# An antibody Fv against a Thermoprotei lipoate–protein ligase

The binder covers a mixed surface of a lipoate–protein ligase from Thermoprotei: strands and a loop rich in lysine and arginine, beside helices bearing both charged and nonpolar side chains. All structures and effects of edits here are computed, not measured.

Target sequence: MLKAHIINLWDYLSHVSQGLAYEAVKKARKGLIRVRILVDERARRIADVRITGDFFMYPEDALWRLEEELRGTALDAAEVAYKVRRALKGVRLVGSTPEDFVETVLAALRSAGVRI

Starting Fv, numbered sequentially along each chain: VH: QVQLVQSGAEVKKPGSSVKVSCKASGGSIDDNDIGWVRQAPGQGLEWVGSVLLQVDQRNYARKFQGRVTITADKSSNIAYMELTSLRFEDTAVYYCARDDDDDDDYWDDDDDDYSEVWGQGTTVTVSS VL: QSALTQPPSASGSPGQSVTISCTGTYNDVLYFNRVSWYQQHAGKVPKLMIFEDSKRASGVPDRFSGSKSGNTASLTVSGLQAEDEADYYCSSSNGVEDTLVFGGGTKLTVL

A model of the two together, with the target as the first chain:
């Protein structure tokens, strides 16, 4: 009951890493893009990413595929940009571009002190 | 269509401050970045900074860091740029600007409708 | 973190094409930067002509075109007309660093 394992694991990880969660918000032509990143500093990789906002993306599963592509990605601007563009290839965007997502992910990494 | 109307010309002494206003009509001030650009007599354009009120985000050019404050008031639909510790080289026309895009239709991403709206400019003269 | 270099002047005769360059020295015109072009007639406010490297703003004739390659962006004005005589500024924005910089401007004269 008093151990972190008894507390929901997601709640525990969110509480412990709250000061390490890094975020950026960018304005696309139509809507906002918000990216939150959890960095694995030992592995020097993206541990987790959540992309939210007010944007259009089709097909519906494209967003979680983009998040999956980013998990485990090295903290390198060129690799991040490549993976975002690859994940969004053939994805229909309205009011935003793949570059808007690249910039927002990289801005979130920059807020974490990642040199890019 | 969005319009930006700026406050009138200012004559200031070195070491004082100026606050220029930029009132938006035809759209909300927090929808898009409000940018500030200046132009000294006979010189080129120089970016000062911007604000996106929707997320309380402000960015300043490095040369103005510590002397400029850009704010906005959603209730009055007015953005402001305040420049302190005025110098002779701050004599310029100060412009506000924002994008003017079709913001009501996510399904119609027609780039042909994209433009920028600029205020008429505010002349600030720093003179002893 | 960089300056944008434009030629101070350019000229052409009516009906000709003129290209104005905009060169950065770092990453300003590379992968993470977006280039815009502005036209300013004497005594007027600037007008956006090109955004996102090559897209024409609303109402801009298709004889204005923008391109970017490496650290150099270019504005090409074809079918030159007398009303094209103006100052032209490039700008480079970096959405990762939240920075924007203007080039020094190019005075285009129509002969």
């Amino acid at each position: 009951m008093l151990k972190a394992h008894i507390i929901n694991l997601w709640d525990y990880l969110s509480h412990v890493s709250q000061g390490l969660a890094y975020e950026a918000v960018k304005k696309a032509r139509k809507g906002l893009i918000r990216v939150r990143i959890l960095v694995d500093e030992r592995a020097r990789r993206i541990a987790d990413v959540r992309i939210t906002g007010d944007f259009f993306m089709y097909p519906e599963d494209a967003l979680w595929r983009l998040e999956e592509e980013l998990r485990g990605t090295a903290l390198d601007a060129a690799e991040v940009a490549y993976k975002v563009r690859r994940a969004l290839k053939g994805v229909r965007l309205v009011g935003s571009t793949p570059e808007d997502f690249v910039e927002t992910v990289l801005a979130a990494l920059r807020s974490a002190g990642v040199r890019i | 269509q969005v319009q930006l109307v700026q406050s009138g010309a200012e004559v200031k002494k070195p070491g004082s401050s100026v606050k220029v206003s930029c009132k938006a009509s035809g759209g909300s001030i927090d929808d898009n970045d409000i940018g500030w650009v200046r132009q000294a007599p006979g010189q080129g354009l120089e970016w000062v900074g911007s604000v996106l009120l929707q997320v309380d985000q402000r960015n300043y050019a490095r040369k103005f860091q510590g002397r400029v404050t850009i704010t906005a008031d959603k209730s009055s639909n007015i953005a402001y740029m305040e420049l302190t510790s005025l110098r002779f080289e701050d004599t310029a026309v100060y412009y506000c600007a924002r994008d003017d895009d079709d913001d009501d239709d996510y399904w119609d991403d027609d780039d042909d409708d994209y433009s920028e709206v600029w205020g008429q400019g505010t002349t600030v003269t720093v003179s002893s | 973190q960089s300056a944008l270099t434009q030629p101070p002047s350019a000229s052409g005769s009516p009906g000709q094409s003129v290209t104005i360059s905009c060169t950065g020295t770092y990453n300003d015109v590379l992968y993470f930067n977006r280039v815009s072009w502005y036209q300013q007639h004497a005594g007027k406010v600037p007008k956006l002509m090109i955004f996102e490297d090559s897209k024409r703003a609303s109402g801009v004739p298709d004889r204005f075109s923008g391109s970017k390659s490496g650290n150099t962006a270019s504005l090409t004005v074809s079918g030159l007309q007398a009303e094209d005589e103006a100052d032209y500024y490039c700008s480079s924005s970096n959405g990762v660093e939240d920075t924007l910089v203007f080039g020094g401007g190019t005075k285009l004269t129509v002969l």

## The light chain and the target helices

If heavy-chain aspartate 105 to serine and aspartate 109 to glycine are combined with light-chain tyrosine 31 to arginine and arginine 34 to tyrosine, predicted binding is far worse than for the starting design, the current lead. No reliable pose emerges. The first three positions only graze the target, whereas Arg34 in CDR-L1 forms salt bridges with target Asp100 and Glu103. Losing these is a plausible cause, though not isolated here.

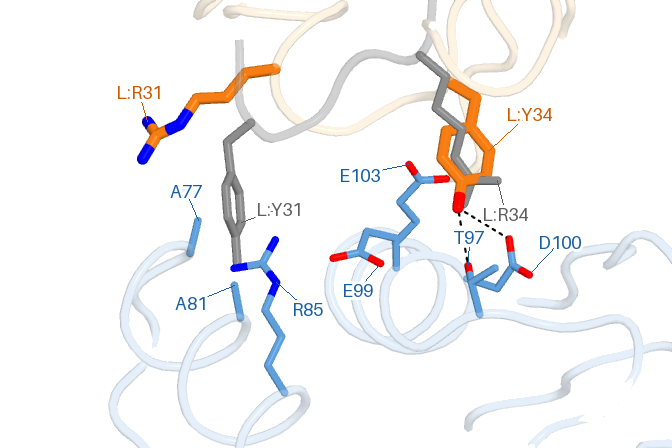
Light-chain arginine 34 to tyrosine and tyrosine 31 to arginine near target Ala81, Asp100 and Glu103, with old side chains gray, new ones orange and target residues blue. In every panel, a dashed line is a polar contact in that particular model; the discussion ignores those that don't recur across predictions.

Light-chain valine 96 to threonine greatly weakens predicted binding, leaving the pose uncertain. This CDR-L3 valine rests against target Glu103, Leu106 and Ile116. Threonine is similar in size, so its hydroxyl probably suits this partly nonpolar patch poorly.

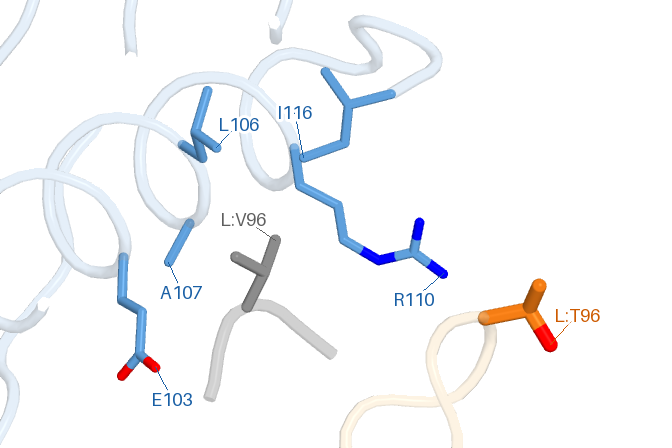
Light-chain valine 96 to threonine, overlaid on the earlier pose, near target Glu103, Leu106 and Ile116.

The light-chain phenylalanine 51 to leucine variant is predicted to bind about as strongly as the current lead. Neither side chain touches the target consistently from this framework position. Heavy-chain Asp109 gains a salt bridge with target Arg92, and light-chain Arg34 reaches target Glu99, without evident benefit. The edit is not kept.

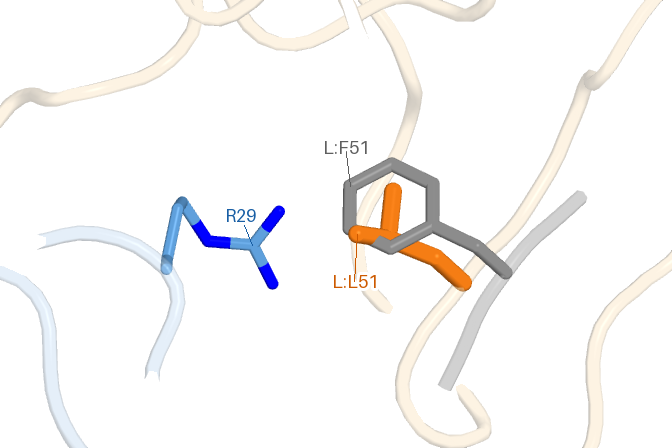
Light-chain phenylalanine 51 to leucine near target Arg29.

## The heavy-chain loops and CDR-L3

With heavy-chain glutamine 54 to valine, valine 55 to tryptophan and aspartate 101 to glutamine, plus light-chain glycine 95 to tryptophan, predicted affinity falls sharply. The variant cannot be placed reliably. In the current lead, Gln54 and Val55 of CDR-H2 lie by target Leu32, Asp101 of CDR-H3 pairs with target Arg29, and the Gly95 backbone hydrogen-bonds to target Lys26. Lost charge or added bulk could each be responsible.

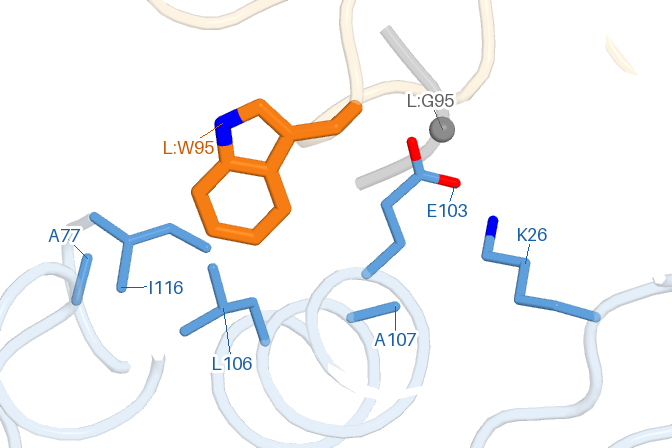
Light-chain glycine 95 to tryptophan, overlaid on the earlier pose, near target Lys26, Glu103 and Leu106.

If heavy-chain glutamine 57 to arginine, aspartate 102 to tyrosine and tyrosine 106 to valine accompany light-chain glycine 95 to serine, modelled binding is much worse, with no dependable pose. The original heavy-chain residues only brush target Val25, Lys30 and Val94, while Gly95 has its bond to Lys26. These sparse contacts do not identify a culprit.

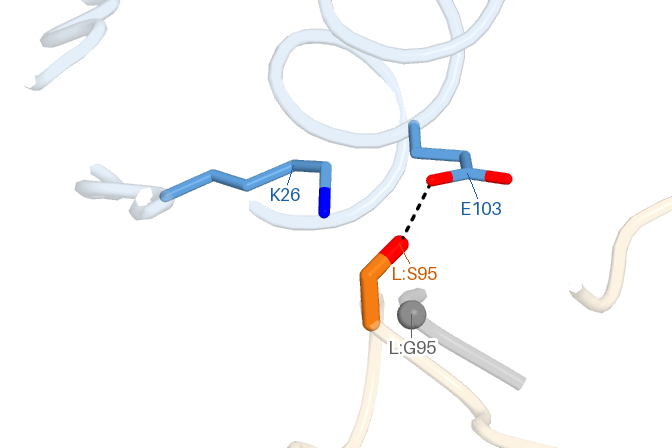
Light-chain glycine 95 to serine near target Lys26 and Glu103.

Light-chain glutamate 97 to tryptophan severely weakens predicted binding and leaves the pose unresolved. The glutamate lies along target Arg110 and forms a salt bridge with it, which a bulky, neutral ring cannot reproduce.

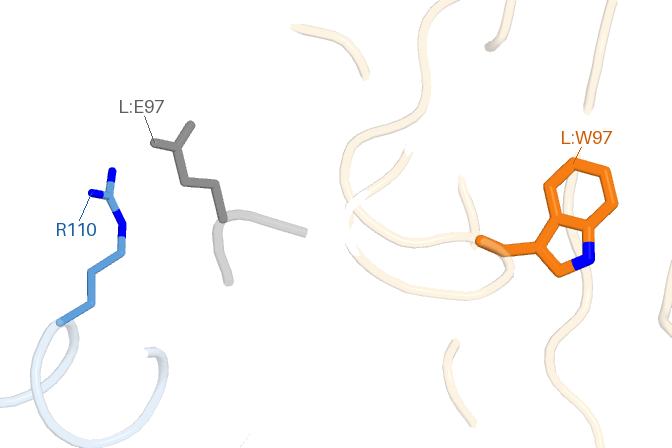
Light-chain glutamate 97 to tryptophan, overlaid on the earlier pose, near target Arg110.

A variant combining heavy-chain tyrosine 114 to arginine with light-chain phenylalanine 32 to glutamine, phenylalanine 51 to serine and glutamate 97 to aspartate is expected to bind about as well as the current lead. Position 114 loses its contact with target Arg29, position 32 leaves target Ala77 and Leu106, and position 51 still has no consistent partner. Asp97 retains the Arg110 salt bridge, suggesting that charge matters more than length there. None of these edits is kept.

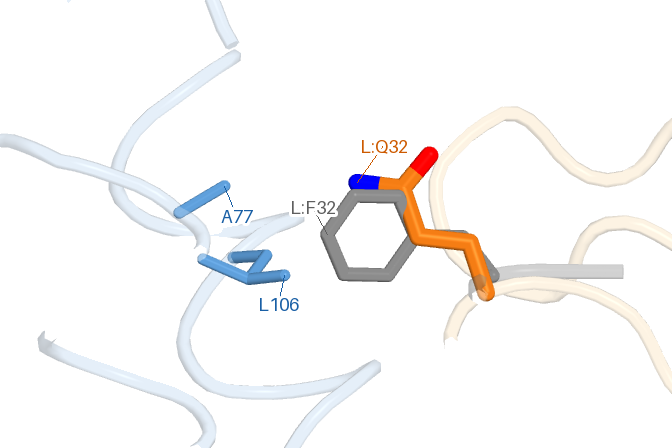
Light-chain phenylalanine 32 to glutamine near target Ala77 and Leu106.

## Around target Glu103 and the Val25 strand

Predicted affinity for the light-chain serine 93 to arginine variant rises greatly, and it becomes the current lead. The serine has no consistent target contact, and the arginine only skims Glu103. Elsewhere, heavy-chain Tyr106 settles against target Phe56, while light-chain Val96 leaves Ile116 and gains a backbone hydrogen bond to Lys26. Positive charge near the acidic helix may help, but direct contacts explain little of so large a gain.

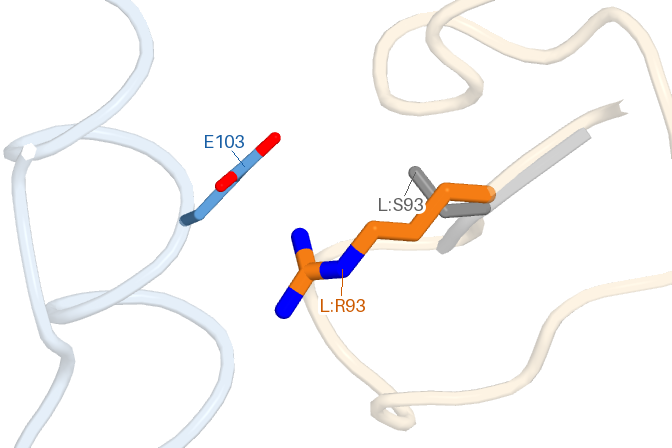
Light-chain serine 93 to arginine near target Glu103.

If heavy-chain glutamine 57 is changed to leucine, the Fv is predicted to bind far worse. In the current lead, this glutamine hydrogen-bonds to the backbone of target Val25. Leucine cannot do so and makes only glancing contact, which likely explains the loss.

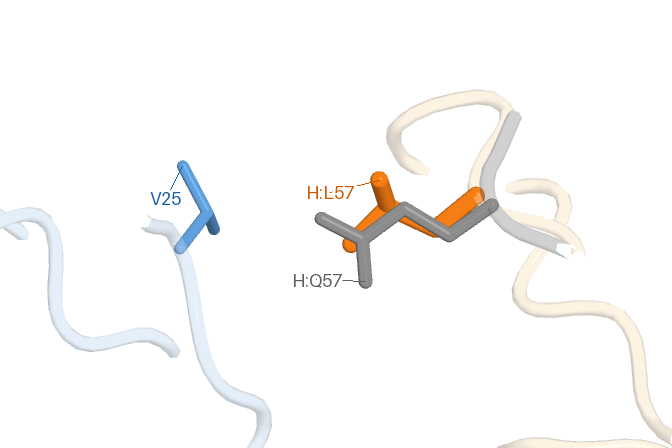
Heavy-chain glutamine 57 to leucine near target Val25.

Light-chain glycine 95 to lysine strongly weakens modelled binding, and no credible pose remains. The glycine backbone bonds to target Lys26, so a long, positive side chain may crowd the site or repel that lysine, despite the nearby Glu103.

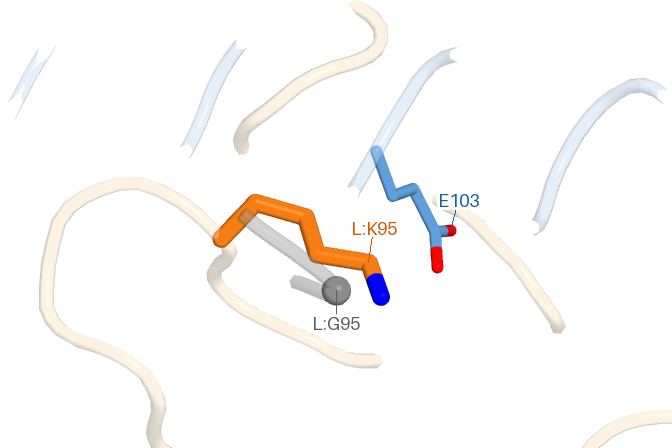
Light-chain glycine 95 to lysine, overlaid on the earlier pose, near target Glu103.

The light-chain arginine 34 to isoleucine variant is predicted to bind far less strongly than the current lead and has no settled placement. Like the earlier tyrosine, isoleucine cannot form the salt bridges to target Asp100 and Glu103. This single edit supports the inference that they anchor the light chain.

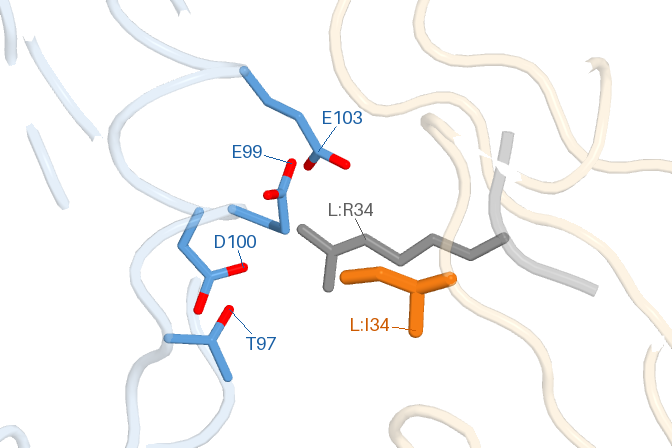
Light-chain arginine 34 to isoleucine near target Asp100 and Glu103.

## The target's Lys26–Lys30 stretch and its neighbors

With heavy-chain leucine 52 to asparagine and tyrosine 106 to arginine, plus light-chain valine 29 to arginine and glycine 95 to serine, predicted affinity goes up. All four edits join Arg93 in the current lead.

The pose shifts. Heavy-chain position 106 trades contact with target Phe56 for a salt bridge to Asp54 and a backbone hydrogen bond to Lys30. Heavy-chain Asp101 and Trp107 also gain contacts with Lys30, while position 52 still only grazes target Lys27. Light-chain Ser95 hydrogen-bonds to target Glu103, replacing glycine's bond to Lys26, and Val96 loses its contacts with Lys26, Leu106 and the packing against Arg110. Light-chain Arg29 now meets target Arg85 despite their like charges. No edit can be credited alone, and Ser95 also appears in an earlier, much weaker prediction.

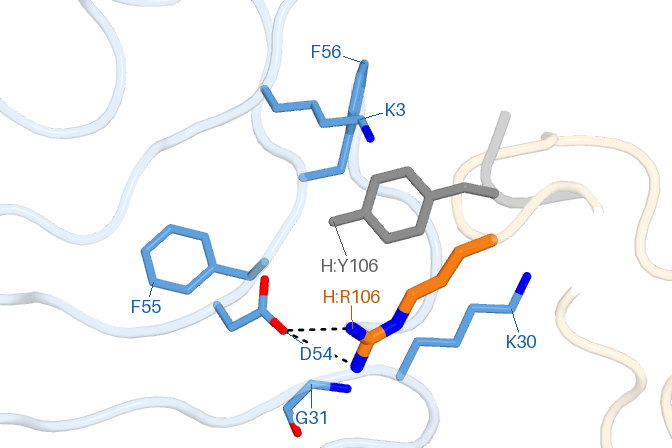
Heavy-chain tyrosine 106 to arginine near target Lys30, Asp54 and Phe56.

If light-chain lysine 55 is changed to asparagine, predicted binding is much worse and the pose becomes doubtful. This CDR-L2 lysine sits close to target Arg29, so removing its charge might seem helpful. The contacts do not explain the result.

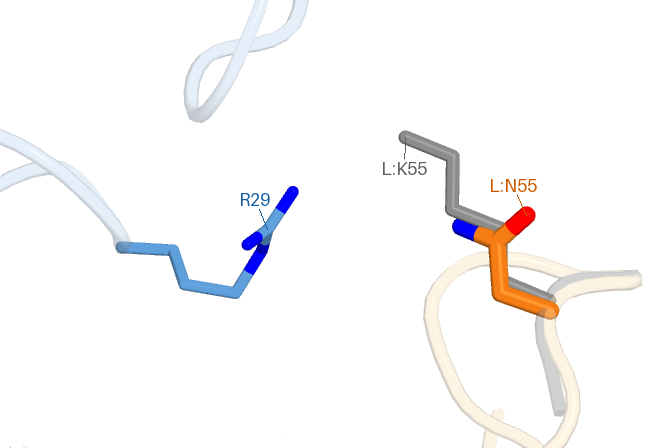
Light-chain lysine 55 to asparagine, overlaid on the earlier pose, near target Arg29.

Light-chain aspartate 98 to lysine greatly weakens predicted binding. The aspartate pairs with target Lys26, although it also lies near Glu103. Lysine gives up that salt bridge and only brushes Glu103, Ala107 and Arg110. The pose moves, and the heavy chain loses contacts with target Leu32 and Lys30, suggesting that this charge pair helps position the whole Fv.

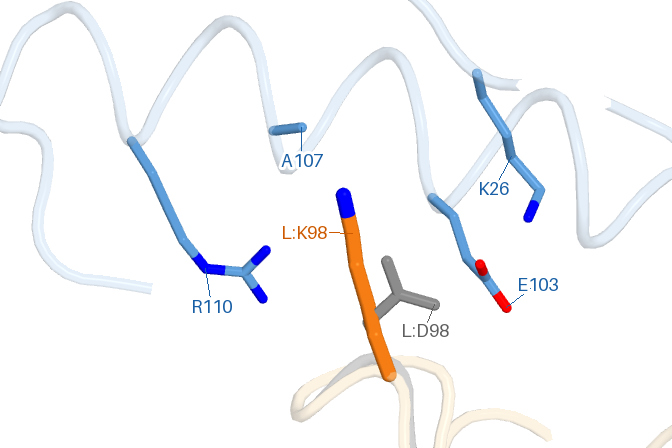
Light-chain aspartate 98 to lysine near target Lys26, Glu103, Ala107 and Arg110.

## What the target wants from a binder

The best design carries heavy-chain Asn52 and Arg106 with light-chain Arg29, Arg93 and Ser95. It is predicted to bind far better than the start, with a confidently modelled interface.

Final Fv: VH: QVQLVQSGAEVKKPGSSVKVSCKASGGSIDDNDIGWVRQAPGQGLEWVGSVNLQVDQRNYARKFQGRVTITADKSSNIAYMELTSLRFEDTAVYYCARDDDDDDDRWDDDDDDYSEVWGQGTTVTVSS VL: QSALTQPPSASGSPGQSVTISCTGTYNDRLYFNRVSWYQQHAGKVPKLMIFEDSKRASGVPDRFSGSKSGNTASLTVSGLQAEDEADYYCSSRNSVEDTLVFGGGTKLTVL

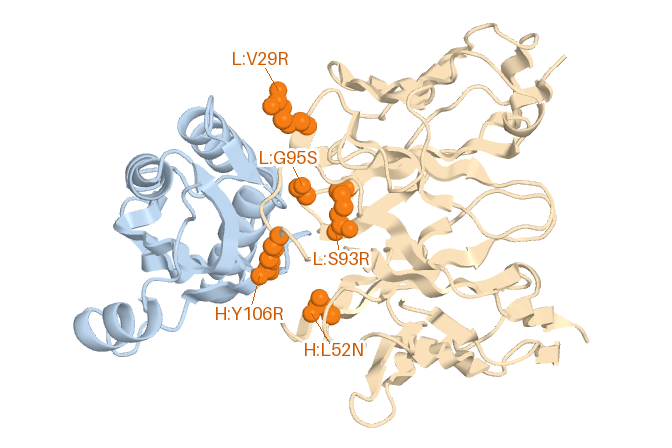
The final complex, with the target pale blue, the binder pale orange and side chains that differ from the start as orange spheres.

The predictions favor matching the target's charges patch by patch. Its acidic helix calls for arginine at light-chain 34, and arginine at light-chain 93 is also favored. Target Lys26 and Arg110 favor acids at light-chain 98 and 97. In the final model, heavy-chain Asp101 and Asp111 engage target Arg29 and Lys30, Asp109 pairs with Arg92, Arg106 pairs with Asp54, and Trp107 covers Phe56 and Val94, though none of these is tested alone.

The predictions also favor a hydrogen-bonding glutamine at heavy-chain 57, nonpolar valine at light-chain 96, a small residue at light-chain 95 and, for unclear reasons, lysine at light-chain 55. Light-chain 51 appears tolerant in the starting design. The edits to avoid are those that neutralize or reverse the light chain's salt bridges, or put a long side chain at its position 95.